Mutating an antibody Fv against a bacterial NIPSNAP family protein

The binder covers a largely helical surface of a bacterial NIPSNAP family containing protein, where acidic and basic side chains lie among polar and hydrophobic ones. All structures and binding effects described here are computed, not measured.

The target sequence, possibly one domain of the protein, is: MQITCFIRYEIDPFQLDNFRAYADNWSRIIPRCGGHLVGYFLPHEGSNFVAWCLIAFDSLSAYETYRQRLRADADGRANFEWAQTQRFILREERQFTRTVDSTFAQPAQPALPVAPAPLTSPTE

The starting heavy and light variable domains are: VH: QVQLVESGGGLIQPGGSLRLSCAVSGFTFSRVSMTWVRQAPGKGLEWVSVINDRGQTNYADSVVGRFTISRDNSKNTLYLQMNSLRAEDTAVYYCASTSEILYGVNALFYWGQGTLVTVSS VL: DIQMTQSPSTLSASVGDRVTITCRASQSILFRLAWYQQKPGKAPKLLIYDADELQSGVPSRFSGSGSGTEFTLTISSLQPDDFATYYCQQALEVNFYTFGQGTKVDIK

Computed backbone of the complex, before any changes:
Amino acid sequence: MQITCFIRYEIDPFQLDNFRAYADNWSRIIPRCGGHLVGYFLPHEGSNFVAWCLIAFDSLSAYETYRQRLRADADGRANFEWAQTQRFILREERQFTRTVDSTFAQPAQPALPVAPAPLTSPTE
Amino acid sequence: QVQLVESGGGLIQPGGSLRLSCAVSGFTFSRVSMTWVRQAPGKGLEWVSVINDRGQTNYADSVVGRFTISRDNSKNTLYLQMNSLRAEDTAVYYCASTSEILYGVNALFYWGQGTLVTVSS
Amino acid sequence: DIQMTQSPSTLSASVGDRVTITCRASQSILFRLAWYQQKPGKAPKLLIYDADELQSGVPSRFSGSGSGTEFTLTISSLQPDDFATYYCQQALEVNFYTFGQGTKVDIK
Repeated sequence: MQITCFIRYEIDPFQLDNFRAYADNWSRIIPRCGGHLVGYFLPHEGSNFVAWCLIAFDSLSAYETYRQRLRADADGRANFEWAQTQRFILREERQFTRTVDSTFAQPAQPALPVAPAPLTSPTE
Repeated sequence: QVQLVESGGGLIQPGGSLRLSCAVSGFTFSRVSMTWVRQAPGKGLEWVSVINDRGQTNYADSVVGRFTISRDNSKNTLYLQMNSLRAEDTAVYYCASTSEILYGVNALFYWGQGTLVTVSS
Repeated sequence: DIQMTQSPSTLSASVGDRVTITCRASQSILFRLAWYQQKPGKAPKLLIYDADELQSGVPSRFSGSGSGTEFTLTISSLQPDDFATYYCQQALEVNFYTFGQGTKVDIK
């Protein structure tokens, strides 16, 4: 995956459950339209109104094809219309980034044991 | 094993009060939305109230202002305080739960056996 | 508010019949529809969520289809255990639940 689209949402914090459902609706729609949905990320600590979505693509050309499929998808259109009607998304910002391939989607691994830091003398 | 067990139903006169309880086990209670759904004799299912995992509530128009849903996560128990009861509140009351695994799926995956509330002179 | 209308209200069928029940929503609910089965004196049981996802332990003769405003529950070959009342439910809006009025499947 060469490209990752970062979508930053500012959401109505009183409608977090609606946004969660909105995000979950995309779980079957985005993949069938050709997007590699990395995930949706809800506010947990810090801001109570910022959420993220990351979608990966092979290229900007693949992204353009994906957008056409998404706009033609009846459930995709209905999800966008539902969000507009309920007004739980206040602001949306998109940023396209170039993926560093070796870091993408690495499997979880056990952390190595942390060795105690050597004590250093103040005269060093 | 998942279990939802309602209690507190009974016979009450109009204008009276009852408190229903639903004891929950077999999943992480604090992670799900809980609902009350009622069914009058010979009738269909009617949603009554919901409380989500953050304590936000909503009510059907027919019960708003009279019923109060609450939860105690330390006791894994859902409650429904029913005040100013009317004959039309006569029904079997079910508690029901969403899935802790399937986020965003608002179907009711687990149901209790129901408890009968009869409001009669 | 989203309203759910089922048809038919009652149907008669024989063992082995293909049974189709329809649910209509007053506005699009995407694929977020649930189907329940209820037998007399029992609690409802979830059959299908997200229009076409079969709940664990539900026989494969049950299937669901549809999206938007029109949904169908199909029983491919009716069995004696399937005589019951069936309810649909919109599952798009959180904190708000709406059931159809129910469809009773009786022995012909």

Numbering runs sequentially along each chain, not by an antibody convention. Each step mutates the running best, initially the starting design, and is compared with it.

1. Heavy Asn52Val in CDR-H2 is paired with light Arg32Asn in CDR-L1. The asparagine hydrogen-bonds to target Asp17; the arginine forms a salt bridge with target Asp24 and hydrogen-bonds to its backbone and to Asn25. The pair is predicted to render the binder far less potent at binding, and is dropped. No reliable complex emerges. Valine's side chain cannot hydrogen-bond and asparagine lacks arginine's reach and charge, so either loss could be responsible.

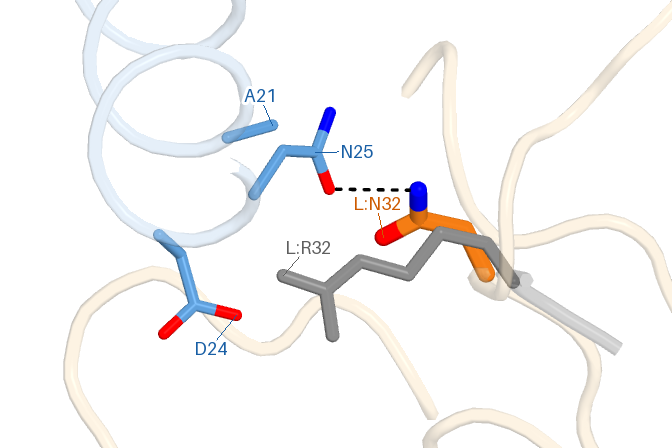
Light Arg32Asn near target Ala21, Asp24 and Asn25, with the old side chain gray, the new one orange and target residues blue. Here and below, any dashes link polar atoms that lie close in one sampled model; the discussion ignores those that don't recur across predictions.

2. Heavy Gln56Leu in CDR-H2 accompanies light Leu30Tyr in CDR-L1. The glutamine grazes target Phe14 and Asp17, while the leucine nestles against target Asn25, Asp75, Ala78 and Asn79. Predicted binding moves sharply downward, and neither is kept. The variant cannot be placed with certainty; tyrosine may be too bulky for the leucine's niche.

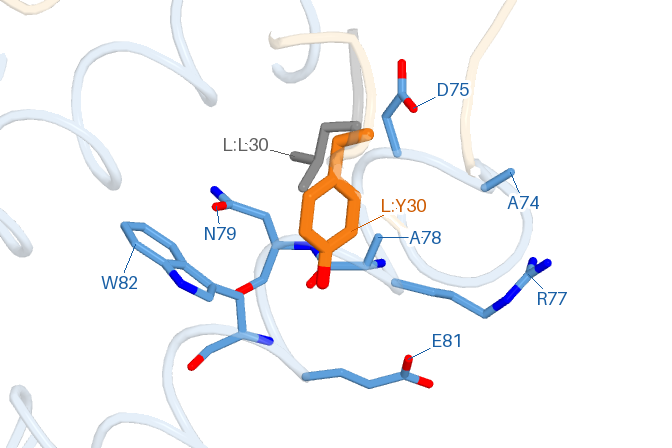
Light Leu30Tyr, overlaid on the earlier pose, near target Asp75, Ala78 and Asn79.

3. Light Leu30Gly removes that same side chain, and light Asp52Tyr in CDR-L2 replaces a salt-bridge partner of target Arg28. Carrying both, the binder is expected to attach much less firmly, so they are discarded. Its position on the target is unresolved. Plausibly, glycine leaves a gap and tyrosine forfeits the charge pairing.

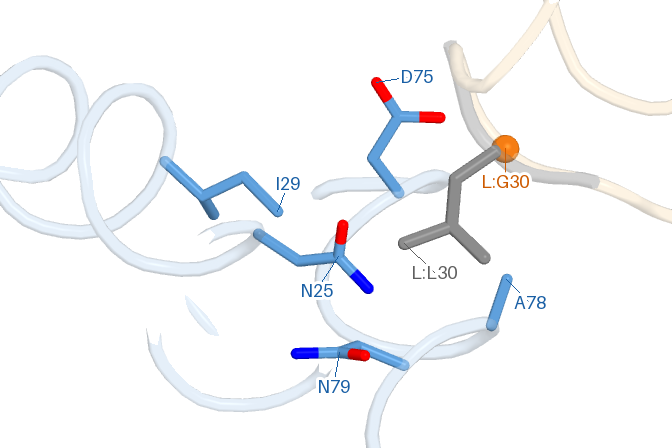
Light Leu30Gly, overlaid on the earlier pose, near target Asn25, Asp75 and Ala78.

4. Heavy Ile101Lys alters a CDR-H3 residue with no lasting target contact, while light Leu30Thr alters the leucine lying against target Asn25 and Ala78. The variant shows far poorer predicted binding and is set aside. No dependable pose is found. Threonine may be too small and polar here, although lysine could also disturb its own loop.

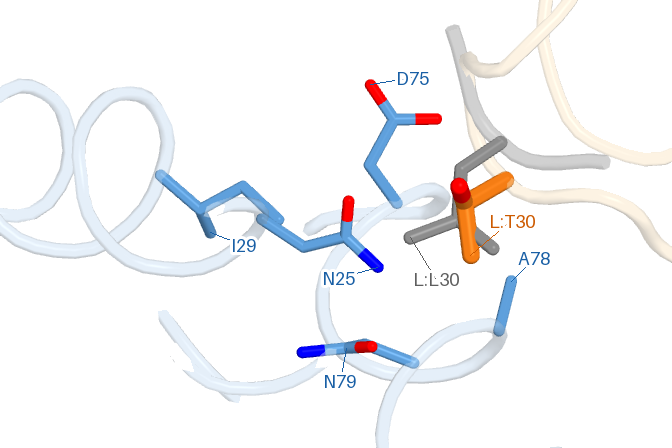
Light Leu30Thr near target Asn25, Asp75, Ala78 and Asn79.

5. Light Val94Tyr changes a CDR-L3 residue resting against target Asp17. The model suggests that affinity stays about where it was, and valine is retained. Tyrosine leans on the same aspartate, so the position seems to have room for a ring without profiting from it.

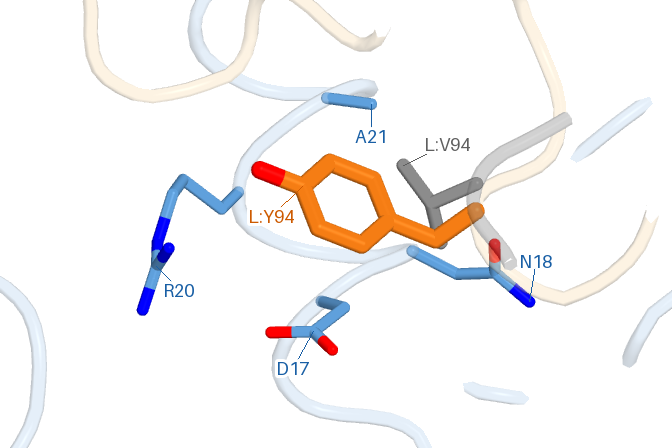
Light Val94Tyr near target Asp17, Asn18 and Ala21.

6. Light Val94Tyr, at the Asp17 contact, is now combined with light Leu92Pro, also in CDR-L3, where leucine brushes target Asn25 and Trp82. Predicted affinity is greatly reduced, and the pair is rejected. No trustworthy complex forms. Since the tyrosine alone is neutral, suspicion falls on proline, whose constrained backbone may distort the loop.

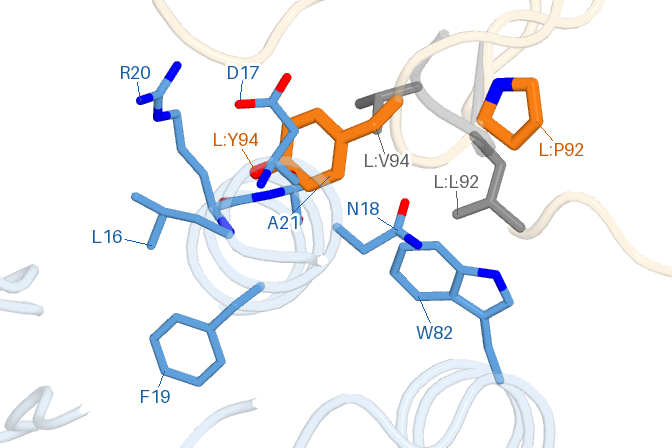
Light Val94Tyr with light Leu92Pro, overlaid on the earlier pose, near target Asp17 and Trp82.

7. Light Phe31Ile in CDR-L1 comes with light Glu53Asp in CDR-L2. The ring lies against target Asn25, Arg28, Ile29 and Asp75, and the glutamate forms a salt bridge with Arg28. The mutations render the binder much less potent in the prediction and are abandoned. The pose is uncertain. Isoleucine may be a poor substitute for a flat ring, and aspartate has less reach than glutamate.

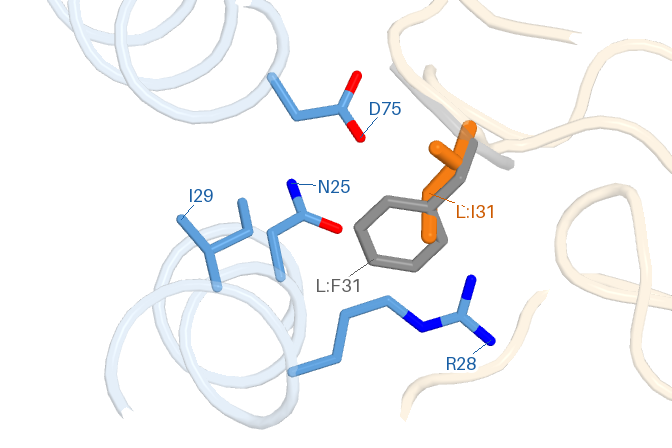
Light Phe31Ile, overlaid on the earlier pose, near target Asn25, Arg28 and Ile29.

8. Heavy Leu102Arg, at a CDR-H3 position without persistent target contact, joins light Leu30Ile, in the niche formed by target Asn25, Asp75, Ala78 and Asn79. Predicted binding moves upward, and this becomes the running best. Isoleucine keeps the leucine's neighbors, the arginine finds no stable partner, and light Phe31 loses touch with target Ile29. These contacts do not explain the gain, though isoleucine preserves the size and hydrophobicity that the earlier replacements alter.

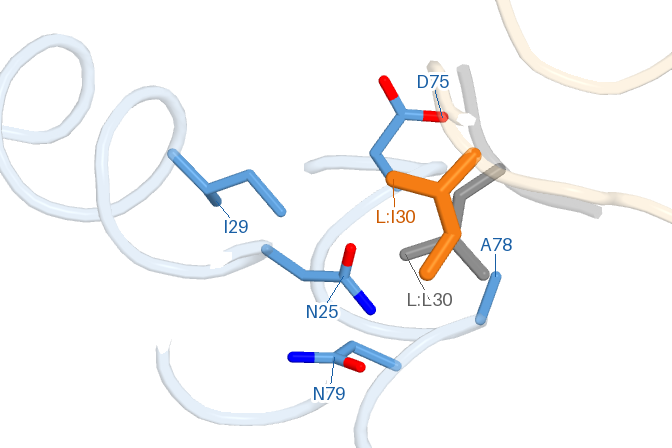
Light Leu30Ile near target Asn25, Asp75, Ala78 and Asn79.

9. Heavy Tyr103Ser removes a CDR-H3 ring lying against target Arg20, and light Leu92Tyr replaces a leucine now resting on target Trp82. Carrying both, the binder is expected to attach more firmly, and the variant becomes the running best. Serine makes no lasting contact, and the new tyrosine only skims target Asn25, Ala78 and Trp82. Elsewhere, heavy Asp53 gains a salt bridge to Arg20 and no longer crowds the like-charged target Asp17. Light Phe31 regains target Ile29 and light Arg32 bonds to the target Asp24 backbone, although heavy Gln56 loses a hydrogen bond to the target Phe14 backbone and light Ile30 leaves Ala78. The benefit may therefore be indirect, and belongs to the pair.

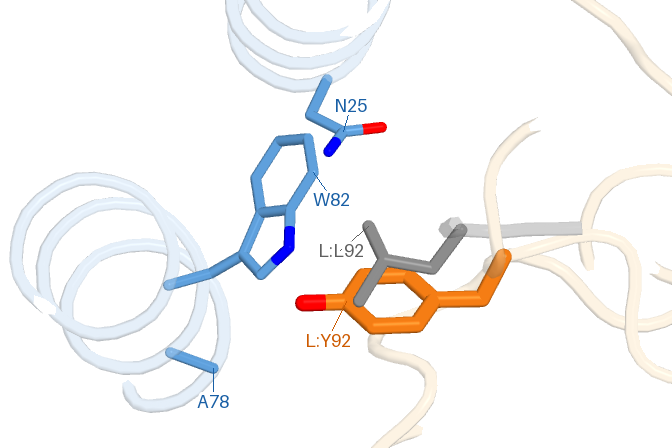
Light Leu92Tyr near target Asn25, Ala78 and Trp82.

10. Heavy Gly104Asn in CDR-H3 is paired with light Glu53Asp. In the running best, the glycine only grazes target Asp24 and the glutamate only grazes target Arg28. The variant shows much poorer computed binding and is dropped. Asparagine presses against Asp24, light Asp53 forms a salt bridge with Arg28, and light Arg32 forms one with Asp24. However, heavy Asn52 loses target Asp17 and heavy Asp53 loses target Arg20, suggesting that the local gains come at the expense of CDR-H2.

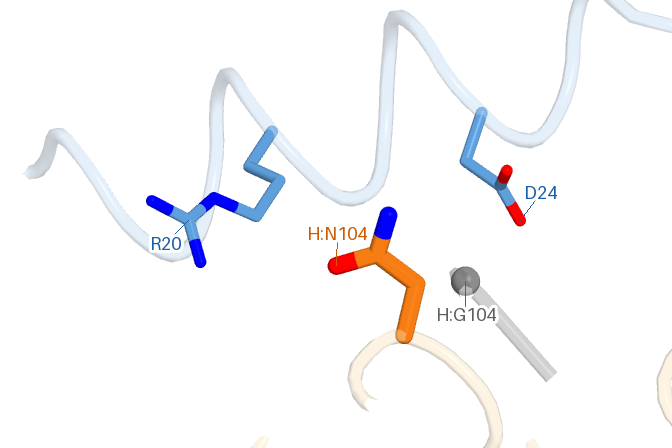
Heavy Gly104Asn near target Arg20 and Asp24.

11. Light Glu53Tyr and light Tyr92Asn change residues in slight contact with the target, the first at Arg28, the second at Asn25, Ala78 and Trp82. The model suggests that they leave affinity far lower than before, and both are discarded. No reliable pose results. Such marginal contacts explain little, but losing a negative charge near Arg28 may matter.

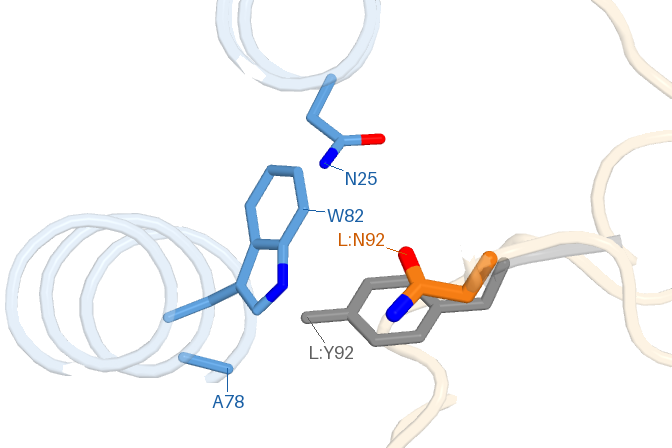
Light Tyr92Asn near target Asn25, Ala78 and Trp82.

12. Heavy Gly104Arg, beside target Asp24, accompanies light Arg32His, where arginine hydrogen-bonds to the Asp24 backbone and to target Asn25. Predicted affinity is severely reduced, and neither is kept. The new arginine pairs with Asp24 but crowds the positively charged target Arg20, while histidine retains only the Asn25 bond. CDR-L1 gains some contacts, yet light Phe31 loses target Ile29, and heavy Asn52 and Asp53 again lose their partners. Bulk and repulsion probably outweigh the new salt bridge.

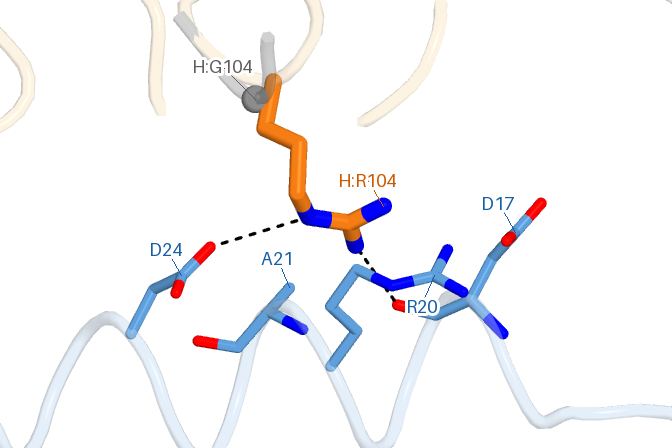
Heavy Gly104Arg near target Arg20 and Asp24, with the old binder overlaid on the new pose.

13. Heavy Gly104Lys and light Glu53Gln revisit the residues skirting target Asp24 and Arg28, respectively. They are predicted to render the binder far less potent and are set aside. Lysine lies against target Arg20 and Asp24, glutamine stays marginal, and light Arg32 gains a salt bridge to Asp24. Every replacement of heavy Gly104 coincides with loss of the bridge from heavy Asp53 to Arg20, suggesting that a side chain intrudes here, though none is tested alone.

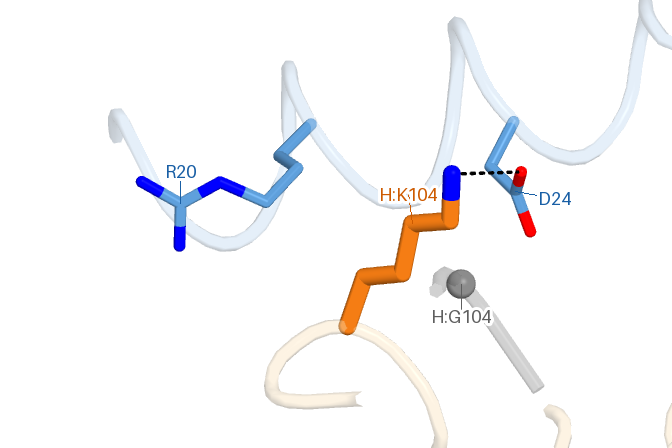
Heavy Gly104Lys near target Arg20 and Asp24.

14. Light Phe31Asp replaces the ring against target Asn25, Arg28 and Ile29, and light Glu53Tyr replaces the glutamate at the fringe of Arg28. Predicted binding moves steeply downward, and the pair is rejected. The binder cannot be located with confidence. Aspartate might seem suited to Arg28, but it probably cannot replace the ring's broad nonpolar surface.

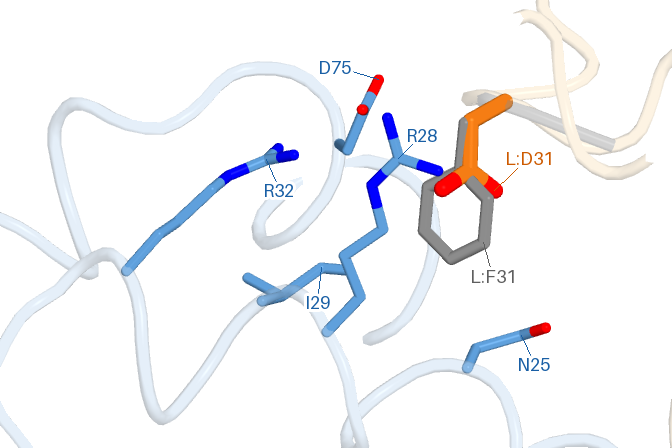
Light Phe31Asp, overlaid on the earlier pose, near target Asn25, Arg28 and Ile29.

15. Heavy Arg54Gly removes a CDR-H2 side chain that forms a salt bridge with target Asp17 but sits near the like-charged Arg20. Light Phe31Ser removes the ring from target Asn25, Arg28 and Ile29. Carrying both, the binder is expected to attach far less firmly, so neither stays. No convincing complex appears. Any relief from repulsion is presumably small beside the lost bridge and packing.

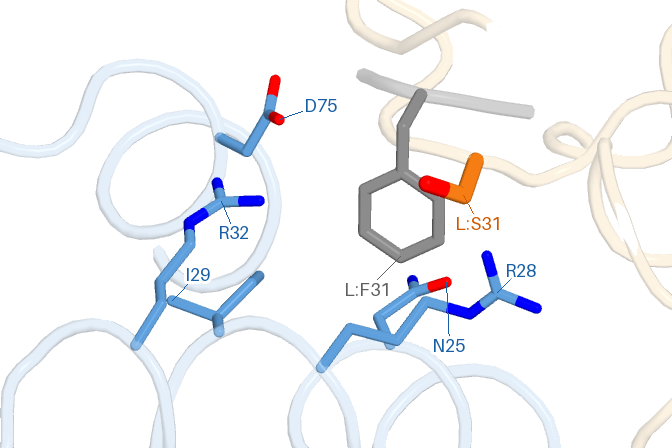
Light Phe31Ser near target Asn25, Arg28 and Ile29.

16. Heavy Arg102Leu and light Tyr92Leu restore two starting residues. The arginine has no stable target contact, and the tyrosine skims target Asn25, Ala78 and Trp82. The variant shows poorer predicted binding, and the running best stands. Light Leu92 settles on Trp82, but the surrounding rearrangements of step 9 reverse, including the bridge from heavy Asp53 to target Arg20. Heavy Ser103 is still present, so it evidently cannot sustain that arrangement alone; heavy Arg102, light Tyr92 or both appear to contribute.

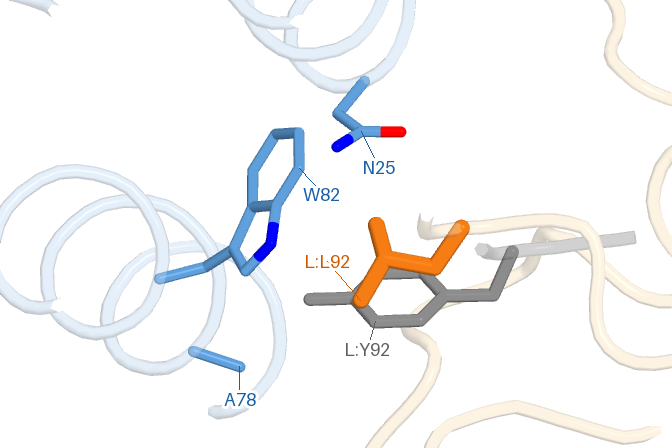
Light Tyr92Leu near target Asn25, Ala78 and Trp82.

17. Heavy Gln56Asn shortens a CDR-H2 side chain that only brushes target Asp17. The model suggests that affinity is higher than before, and the mutation is kept. Asparagine hydrogen-bonds to Asp17, while heavy Arg54 gains packing against target Leu16 and light Val94 against target Asp17 and Asn18. The shorter side chain probably positions its amide better and lets the neighboring loops settle closer.

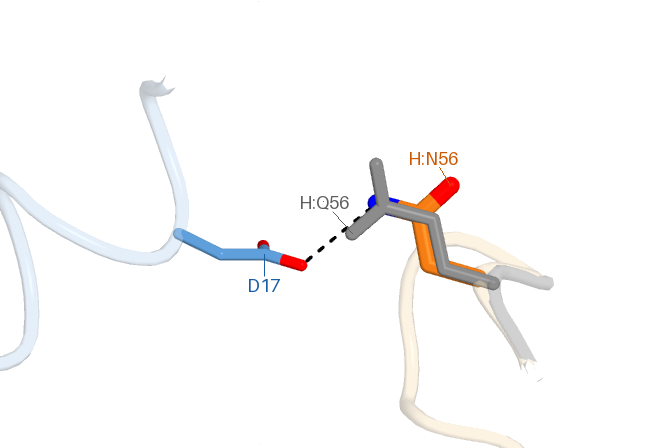
Heavy Gln56Asn beside target Asp17.

The best design overall carries heavy Gln56Asn, Leu102Arg and Tyr103Ser with light Leu30Ile and Leu92Tyr. It has a confidently modelled interface and is predicted to bind far better than the starting design.

Its sequence is: VH: QVQLVESGGGLIQPGGSLRLSCAVSGFTFSRVSMTWVRQAPGKGLEWVSVINDRGNTNYADSVVGRFTISRDNSKNTLYLQMNSLRAEDTAVYYCASTSEIRSGVNALFYWGQGTLVTVSS VL: DIQMTQSPSTLSASVGDRVTITCRASQSIIFRLAWYQQKPGKAPKLLIYDADELQSGVPSRFSGSGSGTEFTLTISSLQPDDFATYYCQQAYEVNFYTFGQGTKVDIK

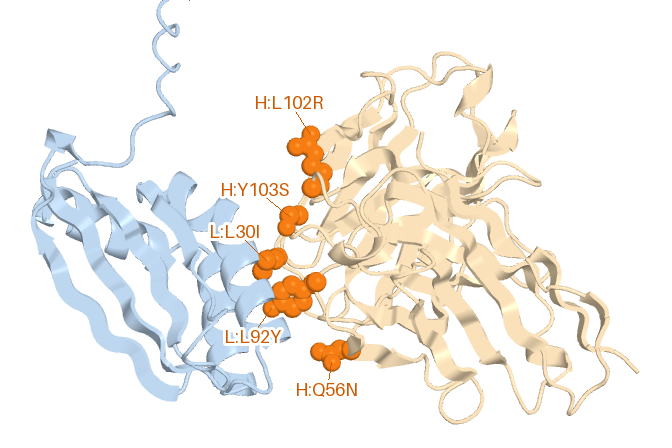
The final complex, with the target pale blue, the binder pale orange and side chains that differ from the start as orange spheres.

Against this target, the predictions favor surrounding Asp17 with hydrogen-bond donors and a positive charge, supplied by heavy Asn52, Asn56 and Arg54 and light Asn95. Target Arg20 is served by an acid at heavy 53, and target Arg28 by acids at light 52 and 53. Light Arg32 supplies a long donor for the target Asp24 backbone and Asn25. The favored packing comes from a medium aliphatic side chain at light 30, against target Asn25 and Asp75, and a ring at light 31, against Asn25, Arg28 and Ile29. Light 94 accepts valine or tyrosine.

The predictions disfavor proline at light 92, a side chain at heavy 104, very small, polar or bulky residues at light 30, and removal of the light Phe31 ring or the charged contacts. Because these warnings come from paired mutations, individual blame remains an inference. A new contact seems worthwhile only when it leaves the network around target Asp17 and Arg20 intact.